The binder covered a largely nonpolar patch, formed by a helix and a neighbouring loop, on a response regulatory domain-containing protein from Aquimarina.

Target sequence: MKNPLKHILLVDDSPATNFFNETVIKKCDLTQNISVALNGAEALTFFDETKSTLSTPEIIFLDINMPIMNGWEFLDNYKKLNIKNSIVILMIGSNLQPNDKEKLKNYHFIKGDSQKMLNKEFLYNIVNEHFDL

Starting 66-residue minibinder: SRERRRRIALLLELLAEQKERIFEQEDRLSARPPSDGPEFRDLRRELARLRREYREVREVFREYAQ

The two are predicted to dock like this:
């Protein structure tokens, strides 16, 4: 099925990383729209109906280590929105401190983690695992 | 075109950042004697991961720079 998802959001402060990941996602034909946010505050606007005309992002790829509003600050604000049917994938791999790993249990919408540079196999696996297509 | 050149510049920036990380990881490995211990295996695993990421970005760059 071509473009089974409506919206994927990339949240990373590196334009180069966002461009690369956008290119990879486009090649997978997984989503109708891809949005980019350079920080947590920009990312939150995609969940505010007064600021965005696009459907709510179904997958959020989040860099936890951003300046301005970092990924932890984003997660706290996002949690308050109580969004249904969306998942967050952390883009940091396994380098979290033990205390930070315990904190992740407070965010039920986090469904996995990835390396910073996405690839096709990972993207297909995430979509197949979490979305009934 | 201007858009093509902008995208090439972004990919070159990313490749340069990745090469620096690979160099740093190679330096960490060369500073130690080879071993089968978990610390040395973790360093080698991370280097392999960094090199894989570099190849993926390089492939997109090659495709785009054509």
């Amino acid at each position: 099925m071509k473009n089974p998802l409506k919206h994927i959001l990339l949240v990373d402060d590196s334009p180069a990383t966002n461009f690369f990941n956008e290119t990879v996602i486009k090649k997978c034909d997984l989503t109708q729209n891809i949005s980019v946010a350079l920080n947590g505050a920009e990312a939150l606007t995609f969940f505010d109906e007064t600021k965005s005309t696009l459907s709510t992002p179904e997958i959020i790829f989040l860099d936890i280590n951003m300046p301005i509003m970092n990924g932890w600050e984003f997660l706290d604000n996002y949690k308050k929105l109580n969004i249904k049917n969306s998942i967050v994938i952390l883009m940091i791999g396994s380098n979290l401190q033990p205390n930070d790993k315990e904190k992740l249990k407070n965010y039920h919408f986090i469904k996995g983690d990835s390396q910073k540079m996405l690839n096709k196999e990972f993207l297909y696996n995430i979509v197949n695992e979490h979305f009934d297509l | 075109s201007r858009e093509r050149r902008r995208r090439i510049a972004l990919l070159l920036e990313l490749l340069a950042e990745q090469k620096e990380r690979i160099f740093e990881q190679e330096d960490r490995l060369s500073a130690r004697p080879p071993s089968d211990g978990p610390e040395f295996r973790d360093l080698r695993r991370e280097l392999a991961r960094l090199r894989r990421e570099y190849r993926e970005v390089r492939e997109v760059f090659r495709e785009y720079a054509q």

All structures and outcomes were computed rather than measured, and may be mistaken.

Binder helix 1 lay against target P15, A16, F19, F20 and M117, while helix 2 met target F20, T23, K27, Q115 and M117. Each round mutated the reference, meaning the best binder so far, and was compared with it. Mutations were carried forward only where stated.

Round 1 introduced L10W in helix 1, where the leucine had rested on target P15 and A16. Against the starting design it likely won on predicted binding, and it became the reference. The tryptophan kept both contacts and added target F19, suggesting that its broad ring covered more of the nonpolar surface.

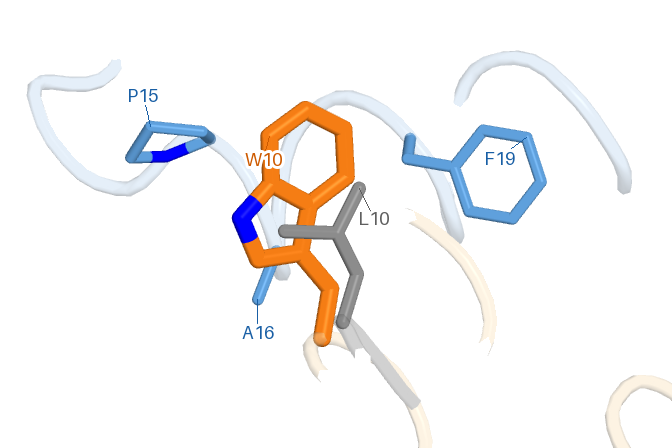
L10W beside target P15, A16 and F19, with the old side chain gray, the new one orange and target residues blue. The close-ups each come from a single predicted structure, whose polar contacts are dashed; a bond that most other predictions lack is treated as absent in the text.

Round 2 tested W10Y, replacing the ring that spanned target P15, A16 and F19. The mutation was predicted to leave a poorer binder. Tyrosine reached the same residues, so the contacts did not explain the loss, although its smaller, more polar ring may have buried them less well.

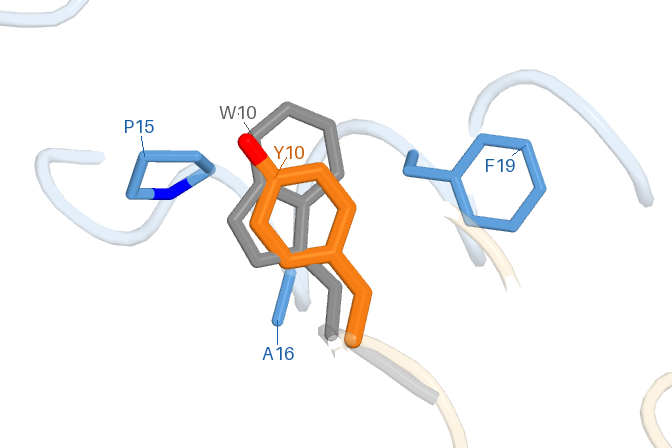
W10Y beside target P15, A16 and F19.

Round 3 combined E46Q/E56P/V57F in helix 2. E46 had no stable contact, E56 grazed target F20, L118 and N119, and V57 lay against F20. The predicted binding outlook was strongly negative. No reliable complex emerged. Proline may have disrupted the helix, or phenylalanine crowded the interface, but neither was tested alone.

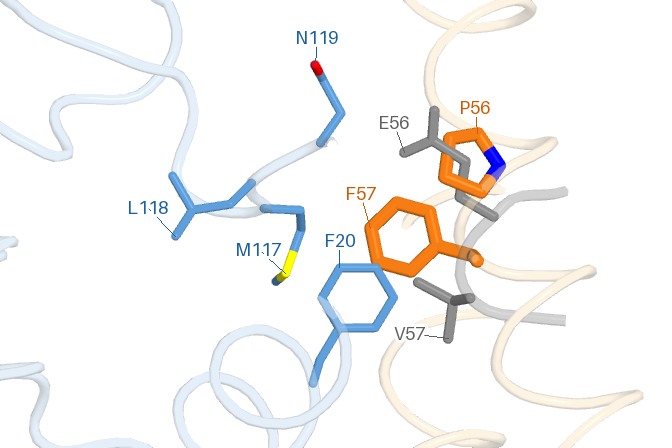
V57F and E56P with target F20, M117, L118 and N119.

Round 4 made R7N at a helix 1 position touching target F19. The calculation suggested better binding, and the mutation was kept. Asparagine also touched F19, leaving the gain unexplained by contacts; a short, neutral side chain perhaps fitted more easily beside that ring.

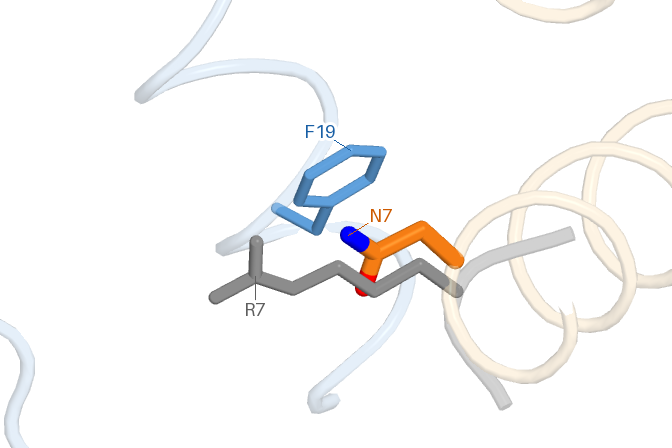
R7N next to target F19.

Round 5 tried L11K/E13A/V57I. L11 had contacted target F19 and F20, E13 had brushed A16, and V57 had met F20 and M117. With these installed, the binder was expected to be far inferior. It could not be placed with confidence, plausibly because a charged lysine now faced two aromatic rings.

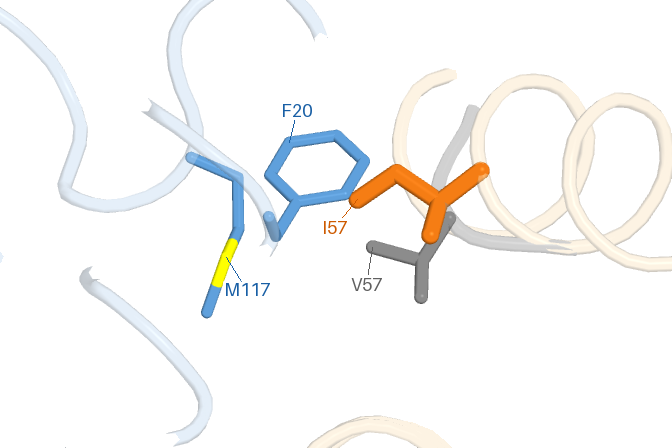
V57I, superimposed on the earlier design's pose, with target F20 and M117.

Round 6 introduced E56L/V60A/Y64H in helix 2, where E56 had skimmed target F20 and N119, V60 had covered F20 and T23, and Y64 had met F19. Swapped into the reference, these severely impaired modelled binding. L56 and A60 touched target F20 and H64 kept F19, but T23 was released. Elsewhere, binder L11 lost target F20, binder L14 lost target T17, and binder E53 lost its hydrogen bond to the target M117 backbone, suggesting that both helices had shifted.

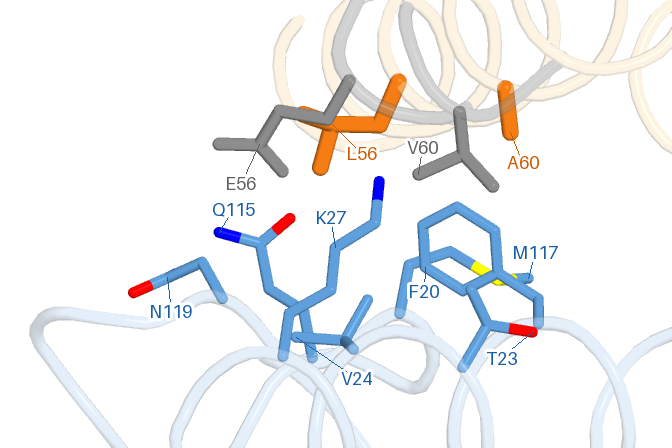
V60A and E56L with target residues including F20, T23 and N119.

Round 7 tested E56K, reversing a charge that lightly touched target F20 and N119. In the prediction it lost heavily on binding. Lysine only grazed F20, and a new hydrogen bond from binder R49 to target Q115 evidently did not compensate. Repulsion from nearby target K120 was one possible cause.

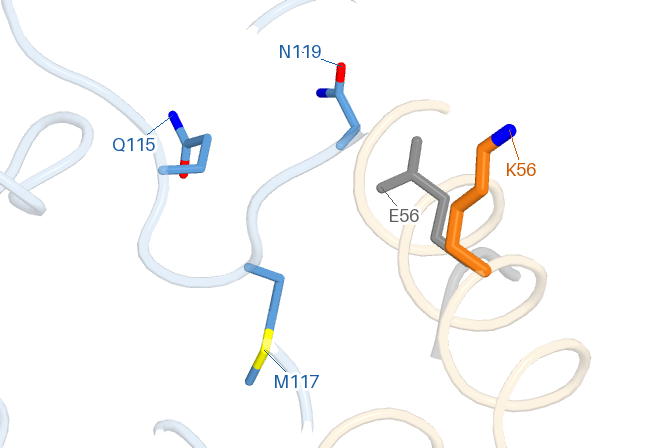
E56K with target Q115, M117 and N119.

Round 8 made R44M at a helix 2 position with no persistent target contact. It was predicted to leave binding essentially unchanged, and was not kept. Although binder E56 settled against target N119, the methionine stayed clear of the target, which probably explained the tie.

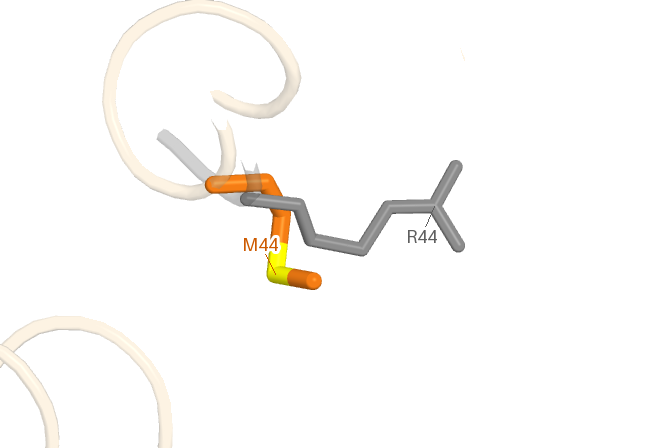
R44M, with no target residue close enough to draw.

Round 9 combined I8L/E56W/V57I. I8 had no stable contact, E56 had only brushed target F20 and N119, and V57 had rested on F20 and M117. The computed binding outlook was positive, and all three entered the reference. W56 lay against target F20, V24, N119 and K120 and hydrogen-bonded to the L118 backbone. I57 kept the valine's partners, and L8 remained off the interface. Tryptophan seemed the likeliest contributor, though this round did not isolate it.

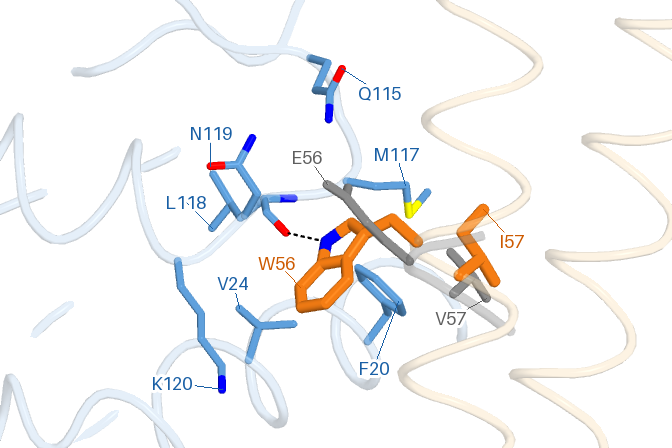
E56W and V57I with target residues including F20, V24, M117, L118, N119 and K120.

Round 10 tried F23A in binder helix 1, where the phenylalanine made no lasting target contact. Modelling suggested much poorer binding. Alanine made none either, so the interface offered no explanation. The ring may have supported the packing between the binder's own helices.

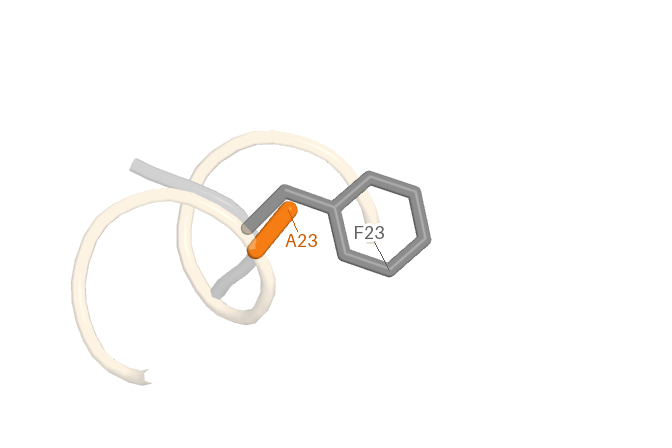
Binder F23A, with no target residue within drawing range.

Round 11 introduced E53R/E63V/Y64L. E53 had lain against target M117, E63 had formed a salt bridge with K27, and Y64 had touched F19. The resulting binder was expected to be markedly inferior. Its placement was uncertain. Valine could not preserve the salt bridge, but the charge reversal or the lost aromatic ring might have mattered as much.

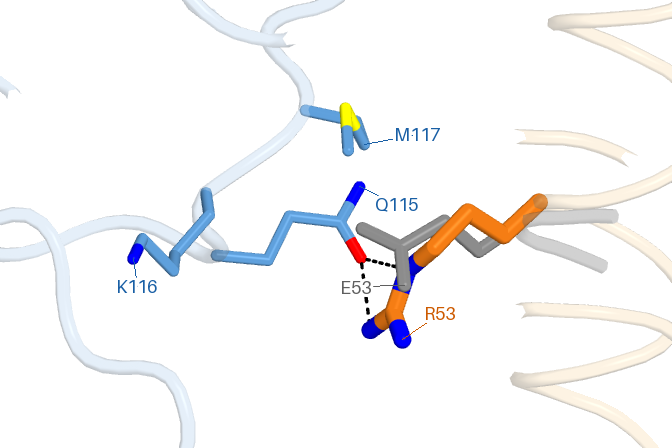
E53R with target Q115, K116 and M117.

Round 12 tested E46R, at a glutamate in marginal contact with target S94. The substitution sharply weakened predicted binding. Arginine found no stable partner, and binder E53 lost its contact with target M117. Reversing the charge in an already arginine-rich stretch may have disturbed how helix 2 sat.

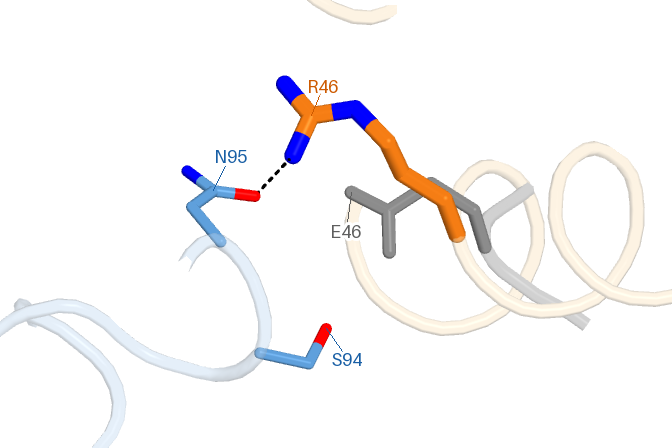
E46R near target S94 and N95.

Round 13 made V60L, where the valine had rested on target F20. Against the reference it likely lost on computed binding. Leucine reached target T23 as well as F20, but binder L11 lost target F20, and binder W56 lost both target V24 and its hydrogen bond to L118. The longer side chain apparently gained its contact at its neighbours' expense.

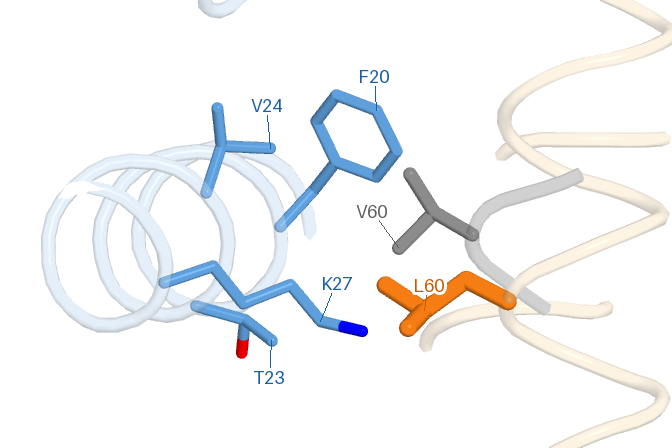
V60L with target F20, T23, V24 and K27.

Round 14 combined W56K/I57P/Y64F. W56 had bridged target F20, V24 and L118 through K120, I57 had met F20 and M117, and Y64 had met F19. The set was predicted to give a far poorer binder. No dependable bound arrangement was found. Losing the indole and placing proline within the helix were both plausible causes.

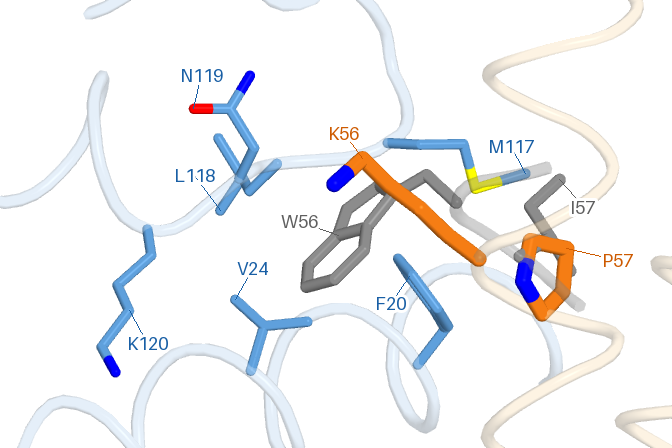
W56K and I57P with target F20, V24 and M117 through K120.

Round 15 tried W56Y alone, exchanging the ring that touched target F20, V24, N119 and K120 and bonded to L118. The modelled binding outlook was strongly negative. Tyrosine retained only F20 and N119. An aromatic ring therefore seemed insufficient without the indole's breadth and suitably placed NH donor.

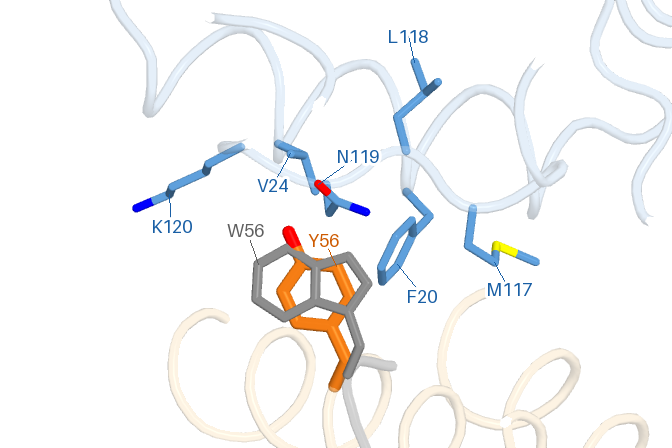
W56Y with target F20, V24 and M117 through K120.

Round 16 introduced L14G/E46R/E53Q. L14 had nestled among target A16, T17, F20 and M117, E46 had grazed S94, and E53 had touched M117. The calculation suggested much weaker binding. It yielded no trustworthy complex. Glycine removed a central nonpolar side chain and probably loosened helix 1, but E46R had been very costly alone, so the glycine's share was unknown.

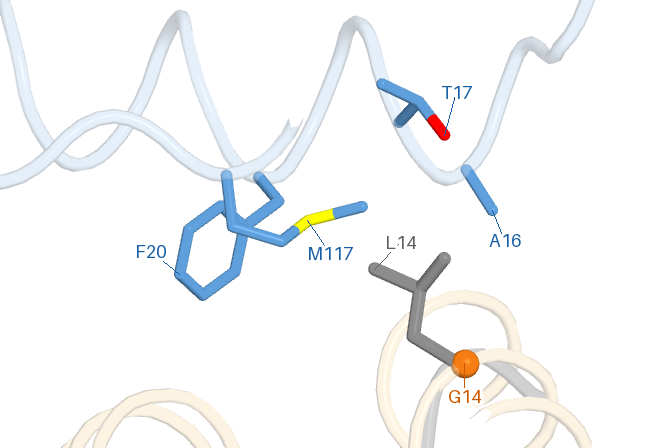
L14G, superimposed on the earlier design's pose, with target A16, T17, F20 and M117.

Round 17 tested E13W/E53A/W56Q. E13 had skimmed target A16, E53 had met M117, and W56 had engaged F20, V24 and L118 through K120. With these installed, the binder was expected to be inferior. W13 made no stable contact, and A53 kept target M117. Q56 preserved the hydrogen bond to target L118 and the N119 contact but lost F20, V24 and K120, suggesting that an amide could replace the indole's donor without replacing its nonpolar surface.

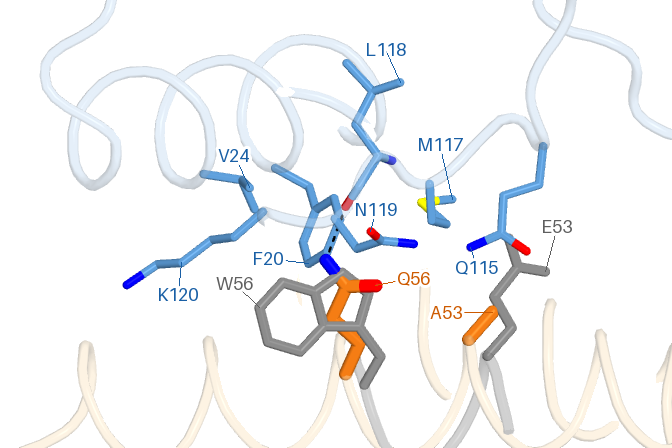
W56Q and E53A with target residues including F20, M117, L118 and N119.

The best design overall was the reference from round 9, carrying R7N/I8L/L10W/E56W/V57I. It was predicted to bind far better than the starting design, through a confidently modelled interface.

Final sequence: SRERRRNLAWLLELLAEQKERIFEQEDRLSARPPSDGPEFRDLRRELARLRREYRWIREVFREYAQ

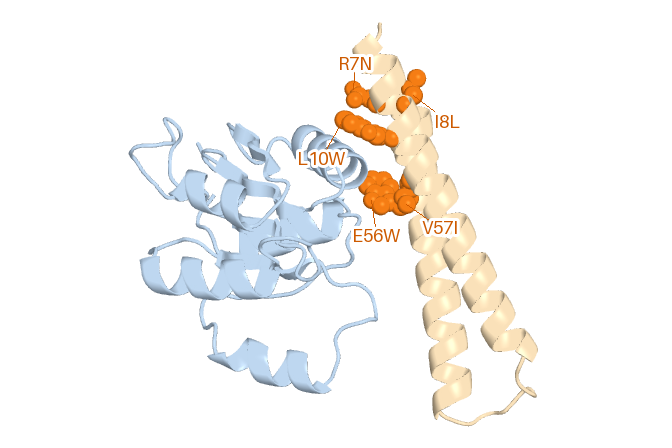
The final complex, with the target pale blue, the binder pale orange and side chains that differ from the start as orange spheres.

Taken together, the predictions favored a binder that covered target F19, F20 and M117 with nonpolar side chains from both helices. Tryptophan was the preferred residue among those tried at binder position 10, spanning target P15, A16 and F19, and at position 56, combining broad packing with a hydrogen bond to the target L118 backbone. Aliphatic L11, L14, I57 and V60 formed the centre of the binder's face, with compact valine preferred to leucine at 60. Asparagine was preferred to arginine at 7. At the rim, binder E53, E63 and Y64 met target M117, K27 and F19 respectively, although these binder positions, like 11, 14 and 57, were only ever mutated in combination.

The predictions disfavored tyrosine in place of either tryptophan, positive charge at binder position 46 or 56, and truncation of binder F23 despite its lack of target contact. On the weaker evidence of combined mutations, they also argued against lysine at position 11 and against proline or glycine within the contacting helices.